Nanobody design against a Fido domain-containing protein from Chloroflexota

Target sequence, possibly a single domain of the protein: MEDPGKEIVYPTIEQICEVNRRMIEEFGGLFIPPNNLLNLDALEYVLDAIQFSLYRITIYPTLKEKAAALAHHIISRHVFNDGNKRTATHIAWEFLRANGIGVFLDESIVELTVAVAKKEATQEDLLQWLHQHQTS

Starting nanobody (VHH): QVQLQESGGGLVQAGGSLRLSCAASGSKPFLDIEDWDRQAPGKQRELVATIVIVFHTTYADSVKGRFTISRDNAKNTVYLQMNSLKPEDTAVYYCNAERIGKDWGIEAYWGQGTQVTVSS

The site on this Fido protein was mostly helical. Target Trp93 and Arg97 met the binder's CDR1 and CDR3 loops, while CDR2 covered a largely nonpolar patch around target Pro11, Phe95 and Ala98. CDR3 also ran beside the target loop carrying Leu105, and CDR1 reached target Arg22. Residues are numbered sequentially along each chain, not by an antibody scheme.

All structures and changes in binding described here were computed from modelled interfaces, and none was measured. Each trial made one mutation in the reference, meaning the best design up to that point.

Trial 1. Binder isoleucine 33, which lay in CDR1 against target Trp93 and Arg97, was changed to threonine. Computed binding went down, and the starting design remained the reference. Thr33 touched only Trp93, although binder Asp35 gained a salt bridge to target Arg97. The smaller, more polar side chain probably covered this helix face less well.

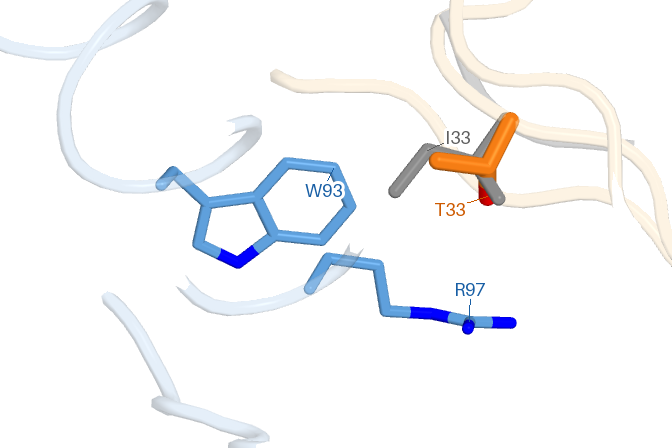
Isoleucine 33 to threonine beside target Trp93 and Arg97, with the old side chain in gray, the new one in orange and target residues in blue. Here and below, any dashes link polar atoms that lie close in one sampled model; some don't hold up in repeat predictions, and the text doesn't count them.

Trial 2. In CDR3, binder tryptophan 104 was changed to leucine. The indole had rested on target Lys85, Arg86, Thr89, Ile109 and Val110. The variant scored below the reference and was dropped. Leu104 no longer reached Lys85 or Thr89, binder Val54 left target Gln15, and binder Asp35 paired with target Arg97. A branched aliphatic group may have fitted this surface less comfortably than a flat ring.

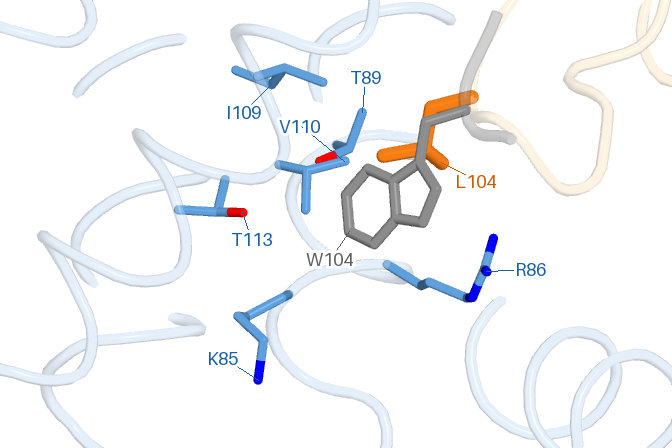
Tryptophan 104 to leucine, with target Lys85, Arg86, Thr89, Ile109 and Val110.

Trial 3. Binder isoleucine 106, a CDR3 residue in contact with target Trp93, Phe104 and Leu105, was changed to threonine. Computed binding went up, and this design became the reference. The nonpolar contacts gave way to a hydrogen bond between the backbones of binder Thr106 and target Leu105, and binder His56 reached target Ala98. The smaller side chain plausibly let the main chains come close enough to pair.

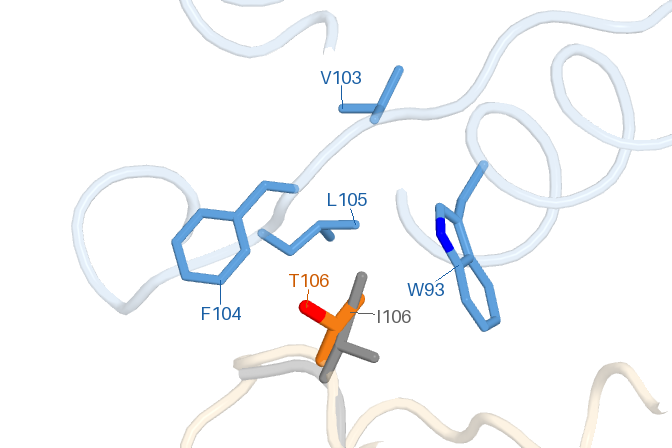
Isoleucine 106 to threonine, with target Trp93, Val103, Phe104 and Leu105.

Trial 4. In CDR2, binder phenylalanine 55 was changed to leucine. It had sat among target Val9, Tyr10, Pro11, Glu94, Phe95 and Ala98, with its backbone hydrogen-bonded to target Gln15. The variant was expected to be a weaker binder and was not kept. Leu55 retained that bond but lay only against Pro11 and Glu94. Binder Val54 added a backbone hydrogen bond to target Gln15, while binder His56 lost target Ala98. Thinner coverage of the patch was the likely cost in this reference.

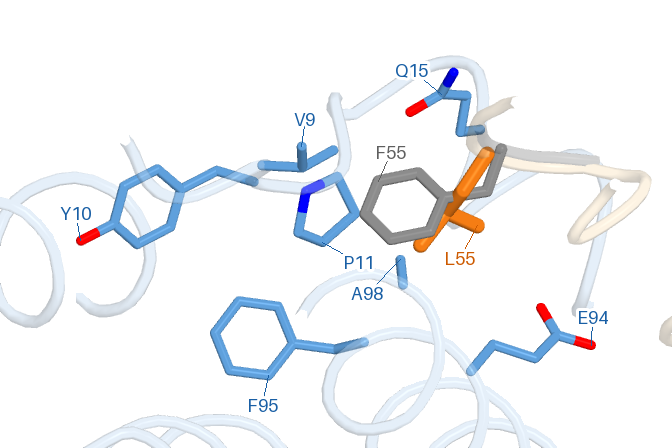
Phenylalanine 55 to leucine, with target Val9, Pro11, Gln15, Glu94 and Phe95.

Trial 5. Binder phenylalanine 55, still on the patch around target Pro11 and Phe95, was next changed to asparagine. Computed binding fell sharply, so phenylalanine stayed. Asn55 made no lasting contact with the target. Binder Val52 lost target Glu94, binder Val54 lost target Val19, and the salt bridge from binder Arg99 to target Glu26 disappeared, though binder Ile53 picked up Glu94. A small polar amide on this nonpolar patch seemed to unsettle the interface even beyond CDR2.

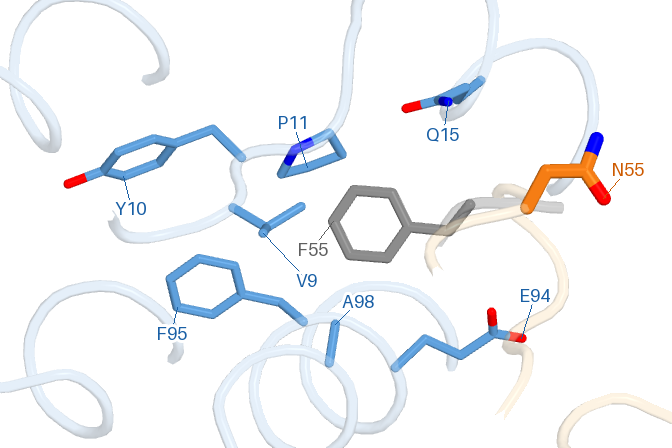
Phenylalanine 55 to asparagine, with target Val9, Pro11, Glu94, Phe95 and Ala98.

Trial 6. Binder tryptophan 104, which stretched from target Lys85, Arg86 and Thr89 to Ile109 and Val110, was changed to isoleucine. This design scored far below the reference and was discarded. Ile104 kept Arg86, Ile109 and Val110, just as leucine had, so the contacts did not explain the larger penalty. Branching next to the backbone may have strained the loop.

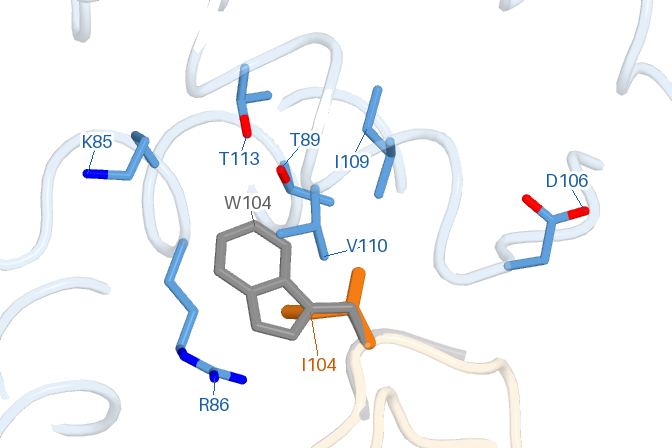
Tryptophan 104 to isoleucine, with target Lys85, Arg86, Thr89, Ile109 and Val110.

Trial 7. Binder glutamate 98 in CDR3 was changed to aspartate. It had leaned on target Trp93 and formed a salt bridge with target Arg97. Computed binding was essentially unchanged, and the reference kept glutamate. Asp98 made both interactions, although binder Val52 lost touch with Arg97. The shorter acid could apparently still reach its partner, but offered no advantage.

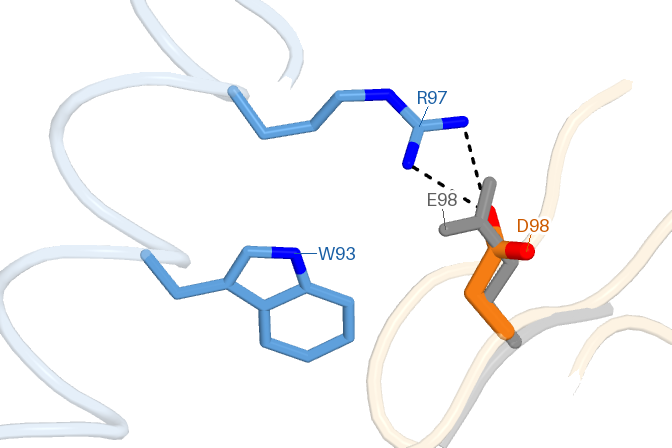
Glutamate 98 to aspartate, with target Trp93 and Arg97.

Trial 8. In CDR1, binder aspartate 32 was changed to asparagine. The acid had touched target Trp93 and lain near the like charge of target Glu94. The variant scored below the reference and was set aside. Asn32 stayed on Trp93 and hydrogen-bonded to Glu94, a seemingly better arrangement that left the loss unexplained. The negative charge may have been useful at a site lined with arginines.

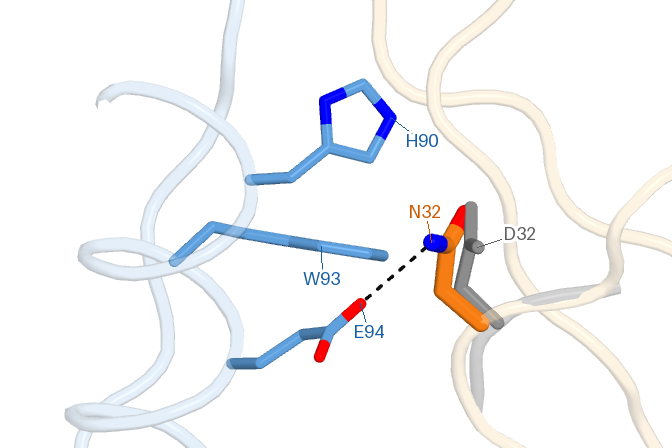
Aspartate 32 to asparagine, with target His90, Trp93 and Glu94.

Trial 9. Binder threonine 106, whose backbone paired with that of target Leu105, was changed to aspartate. The result was expected to be a much weaker binder, and threonine was retained. Asp106 touched Leu105 and hydrogen-bonded to its backbone, but the pairing of main chains was gone. Binder Val52 also lost target Arg97, and binder His56 lost target Ala98. The new bond probably could not repay the lost pairing and the cost of drawing a charge out of water.

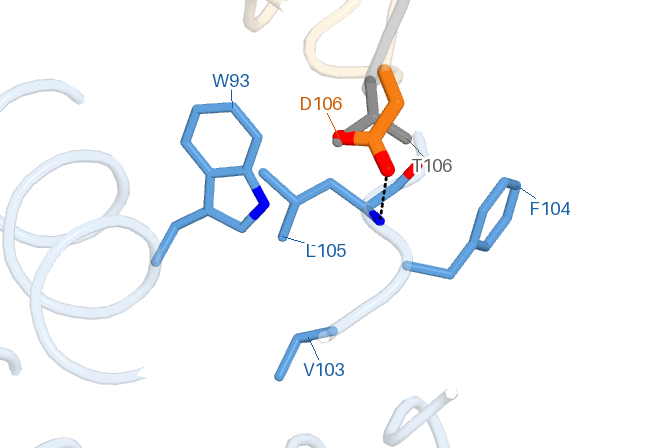
Threonine 106 to aspartate, with target Trp93, Val103, Phe104 and Leu105.

Trial 10. Binder phenylalanine 30, which rested on target Arg22 from CDR1, was changed to glutamine. The design scored above the reference and replaced it, carrying Thr106 along. Gln30 still lay against Arg22 and now hydrogen-bonded to its backbone, while the backbone of binder Leu31 gained a hydrogen bond to the same arginine. A flexible amide likely suited this polar part of the site better than a ring that offered no such bonds.

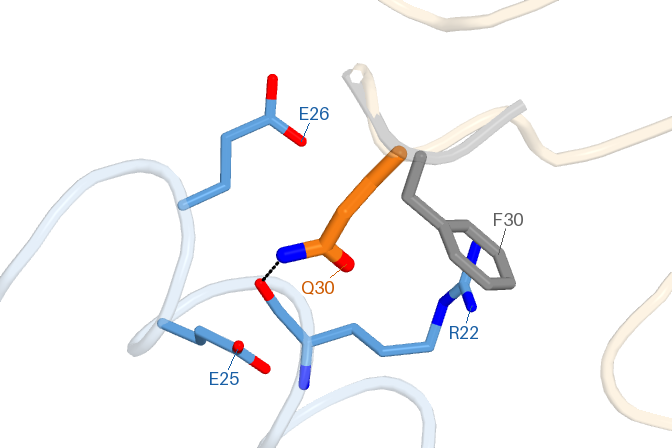
Phenylalanine 30 to glutamine, with target Arg22, Glu25 and Glu26.

Trial 11. The mutation of binder glutamate 98 to aspartate was repeated in the new reference, where glutamate still touched target Trp93 and paired with target Arg97. Computed binding went down, and glutamate stayed. Asp98 preserved both interactions, so the contacts gave no reason for the decline. The shorter side chain may have had less freedom to accommodate small shifts of the binder.

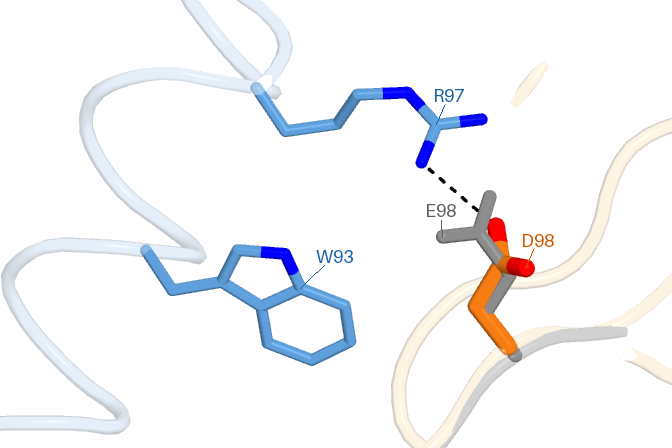
Glutamate 98 to aspartate, beside target Trp93 and Arg97.

Trial 12. Binder isoleucine 53, a CDR2 residue that only grazed target Arg22, was changed to threonine. Expected to be a weaker binder, the variant was not carried forward. Thr53 was just as marginal at Arg22, but binder His56 lost target Ala98. The effect was perhaps indirect, with isoleucine helping to shape CDR2.

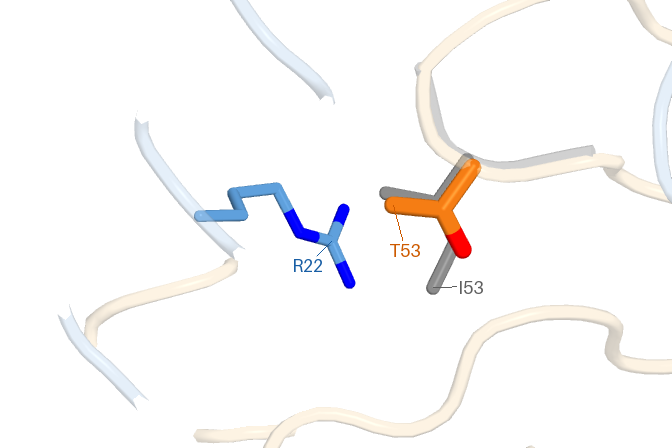
Isoleucine 53 to threonine, with target Arg22.

Trial 13. Binder phenylalanine 55 was again changed to leucine, now with Gln30 present. Here the ring had contacted target Val9, Pro11, Gln15, Glu94, Phe95 and Ala98. The variant scored about level with the reference, which was kept. Leu55 lay on Pro11 and Glu94, and its backbone and that of binder Val54 hydrogen-bonded to Gln15. Binder Asp35 lost its salt bridge to target Arg97, and binder His56 lost target Ala98. Unlike in trial 4, the bond from position 55 was a gain, which may have helped offset the lost packing.

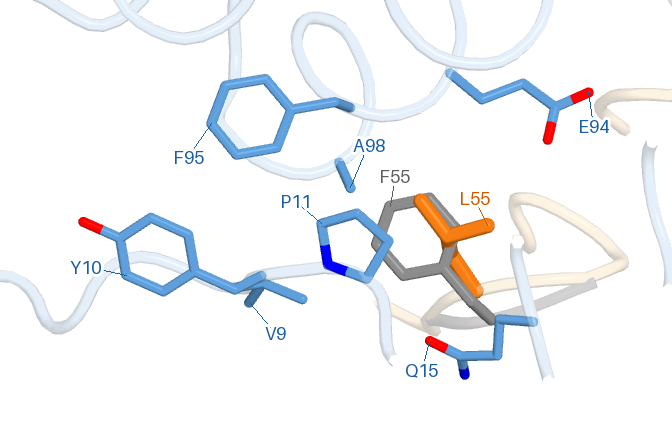
Phenylalanine 55 to leucine, with target Pro11, Gln15, Glu94, Phe95 and Ala98.

Trial 14. Binder tryptophan 104 was changed to glycine, removing the side chain that lay across target Lys85, Arg86, Thr89, Ile109 and Val110. Computed binding hardly moved, and the reference kept tryptophan. Gly104 merely brushed target Leu105, Asp106, Ile109 and Val110, so the contacts did not account for the tolerance. Glycine may have let the loop relax in a way that leucine and isoleucine could not.

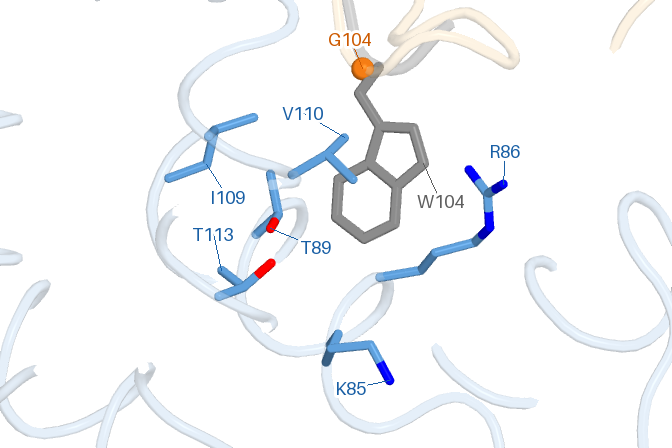
Tryptophan 104 to glycine, with target Lys85, Arg86, Thr89, Ile109 and Val110.

Trial 15. Binder isoleucine 33, seated against target Trp93 and Arg97, was changed to serine. Computed binding went down steeply, and the mutation was rejected. Ser33 still touched both residues and even hydrogen-bonded to Arg97. Together with the threonine result, this suggested that nonpolar bulk mattered more here than an added polar bond.

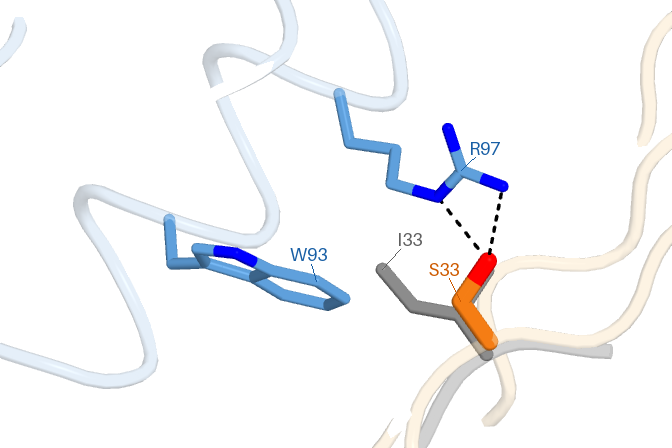
Isoleucine 33 to serine, with target Trp93 and Arg97.

Trial 16. In CDR3, binder isoleucine 100 was changed to asparagine. It had nestled among target His90, Trp93 and Leu105. The design scored below the reference, so isoleucine remained. Asn100 lost His90, which binder Asp32 now touched, and binder Trp104 came away from target Thr89. An amide was probably a poorer partner for these aromatic and aliphatic neighbors.

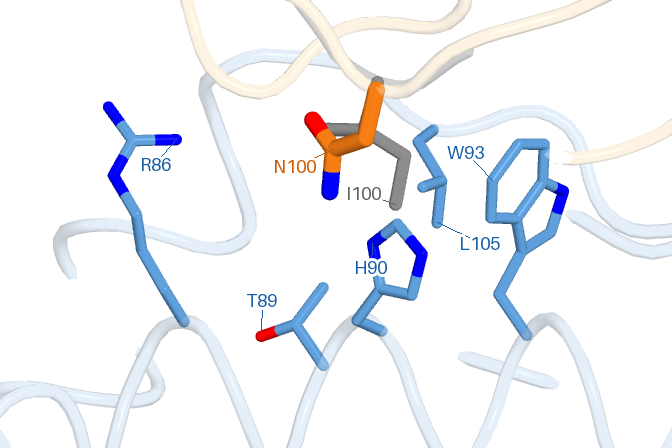
Isoleucine 100 to asparagine, with target Thr89, His90, Trp93 and Leu105.

Trial 17. Binder histidine 56, which met target Val9 and Ala98 from CDR2, was changed to methionine. The variant was expected to be a weaker binder, and the reference stood. Met56 kept the same partners, so local contacts did not explain the result. Loss of the salt bridge between binder Asp35 and target Arg97 may have contributed.

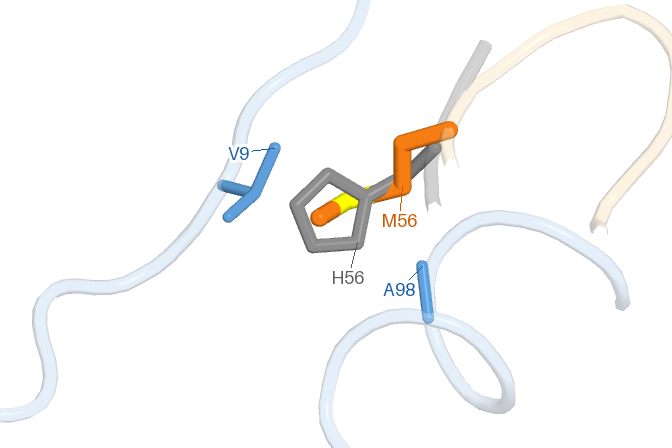
Histidine 56 to methionine, with target Val9 and Ala98.

The best design overall came from trial 10 and combined isoleucine 106 to threonine with phenylalanine 30 to glutamine. Its computed binding was far above that of the starting nanobody, and its interface was predicted with confidence.

Final design: QVQLQESGGGLVQAGGSLRLSCAASGSKPQLDIEDWDRQAPGKQRELVATIVIVFHTTYADSVKGRFTISRDNAKNTVYLQMNSLKPEDTAVYYCNAERIGKDWGTEAYWGQGTQVTVSS

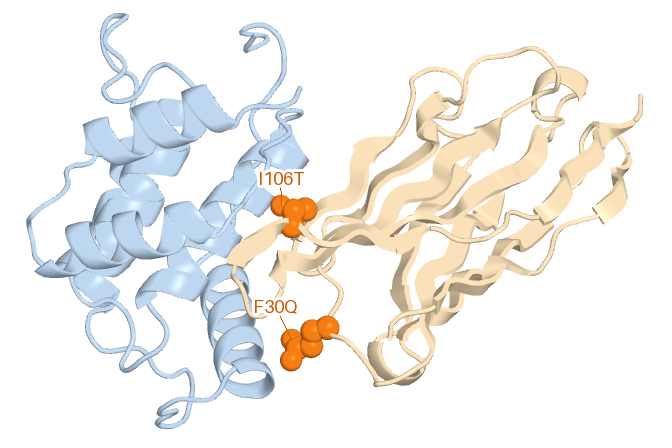
The whole final complex, with the target in pale blue, the binder in pale orange and the side chains that differ from the start as orange spheres.

Against this target, the predictions favored a nonpolar center with hydrogen bonds around it. Binder Ile33 and Ile100 covered target Trp93, and polar replacements did worse at both. Binder position 55 called for a hydrophobic side chain on the patch around target Pro11 and Phe95, where phenylalanine was the safest choice and leucine matched it in only one setting. Isoleucine at binder position 53 and histidine at 56 each beat the one alternative tried.

Both predicted gains came with hydrogen bonds to the target's backbone, through a glutamine at binder position 30 beside target Arg22 and a small, neutral threonine at binder position 106 beside target Leu105. Acids facing the target's arginines were also favored. Binder Glu98, more dependable than aspartate, joined binder Asp35 at target Arg97. Binder Asp32, which paired with target Arg22 in the final model, was preferred to asparagine despite nearby target Glu94.

The predictions argued most strongly against serine at binder position 33, asparagine at 55, aspartate at 106 and isoleucine at 104. That last position accepted tryptophan or glycine but also disfavored leucine, so avoiding branched aliphatic side chains there appeared to matter more than covering the most surface.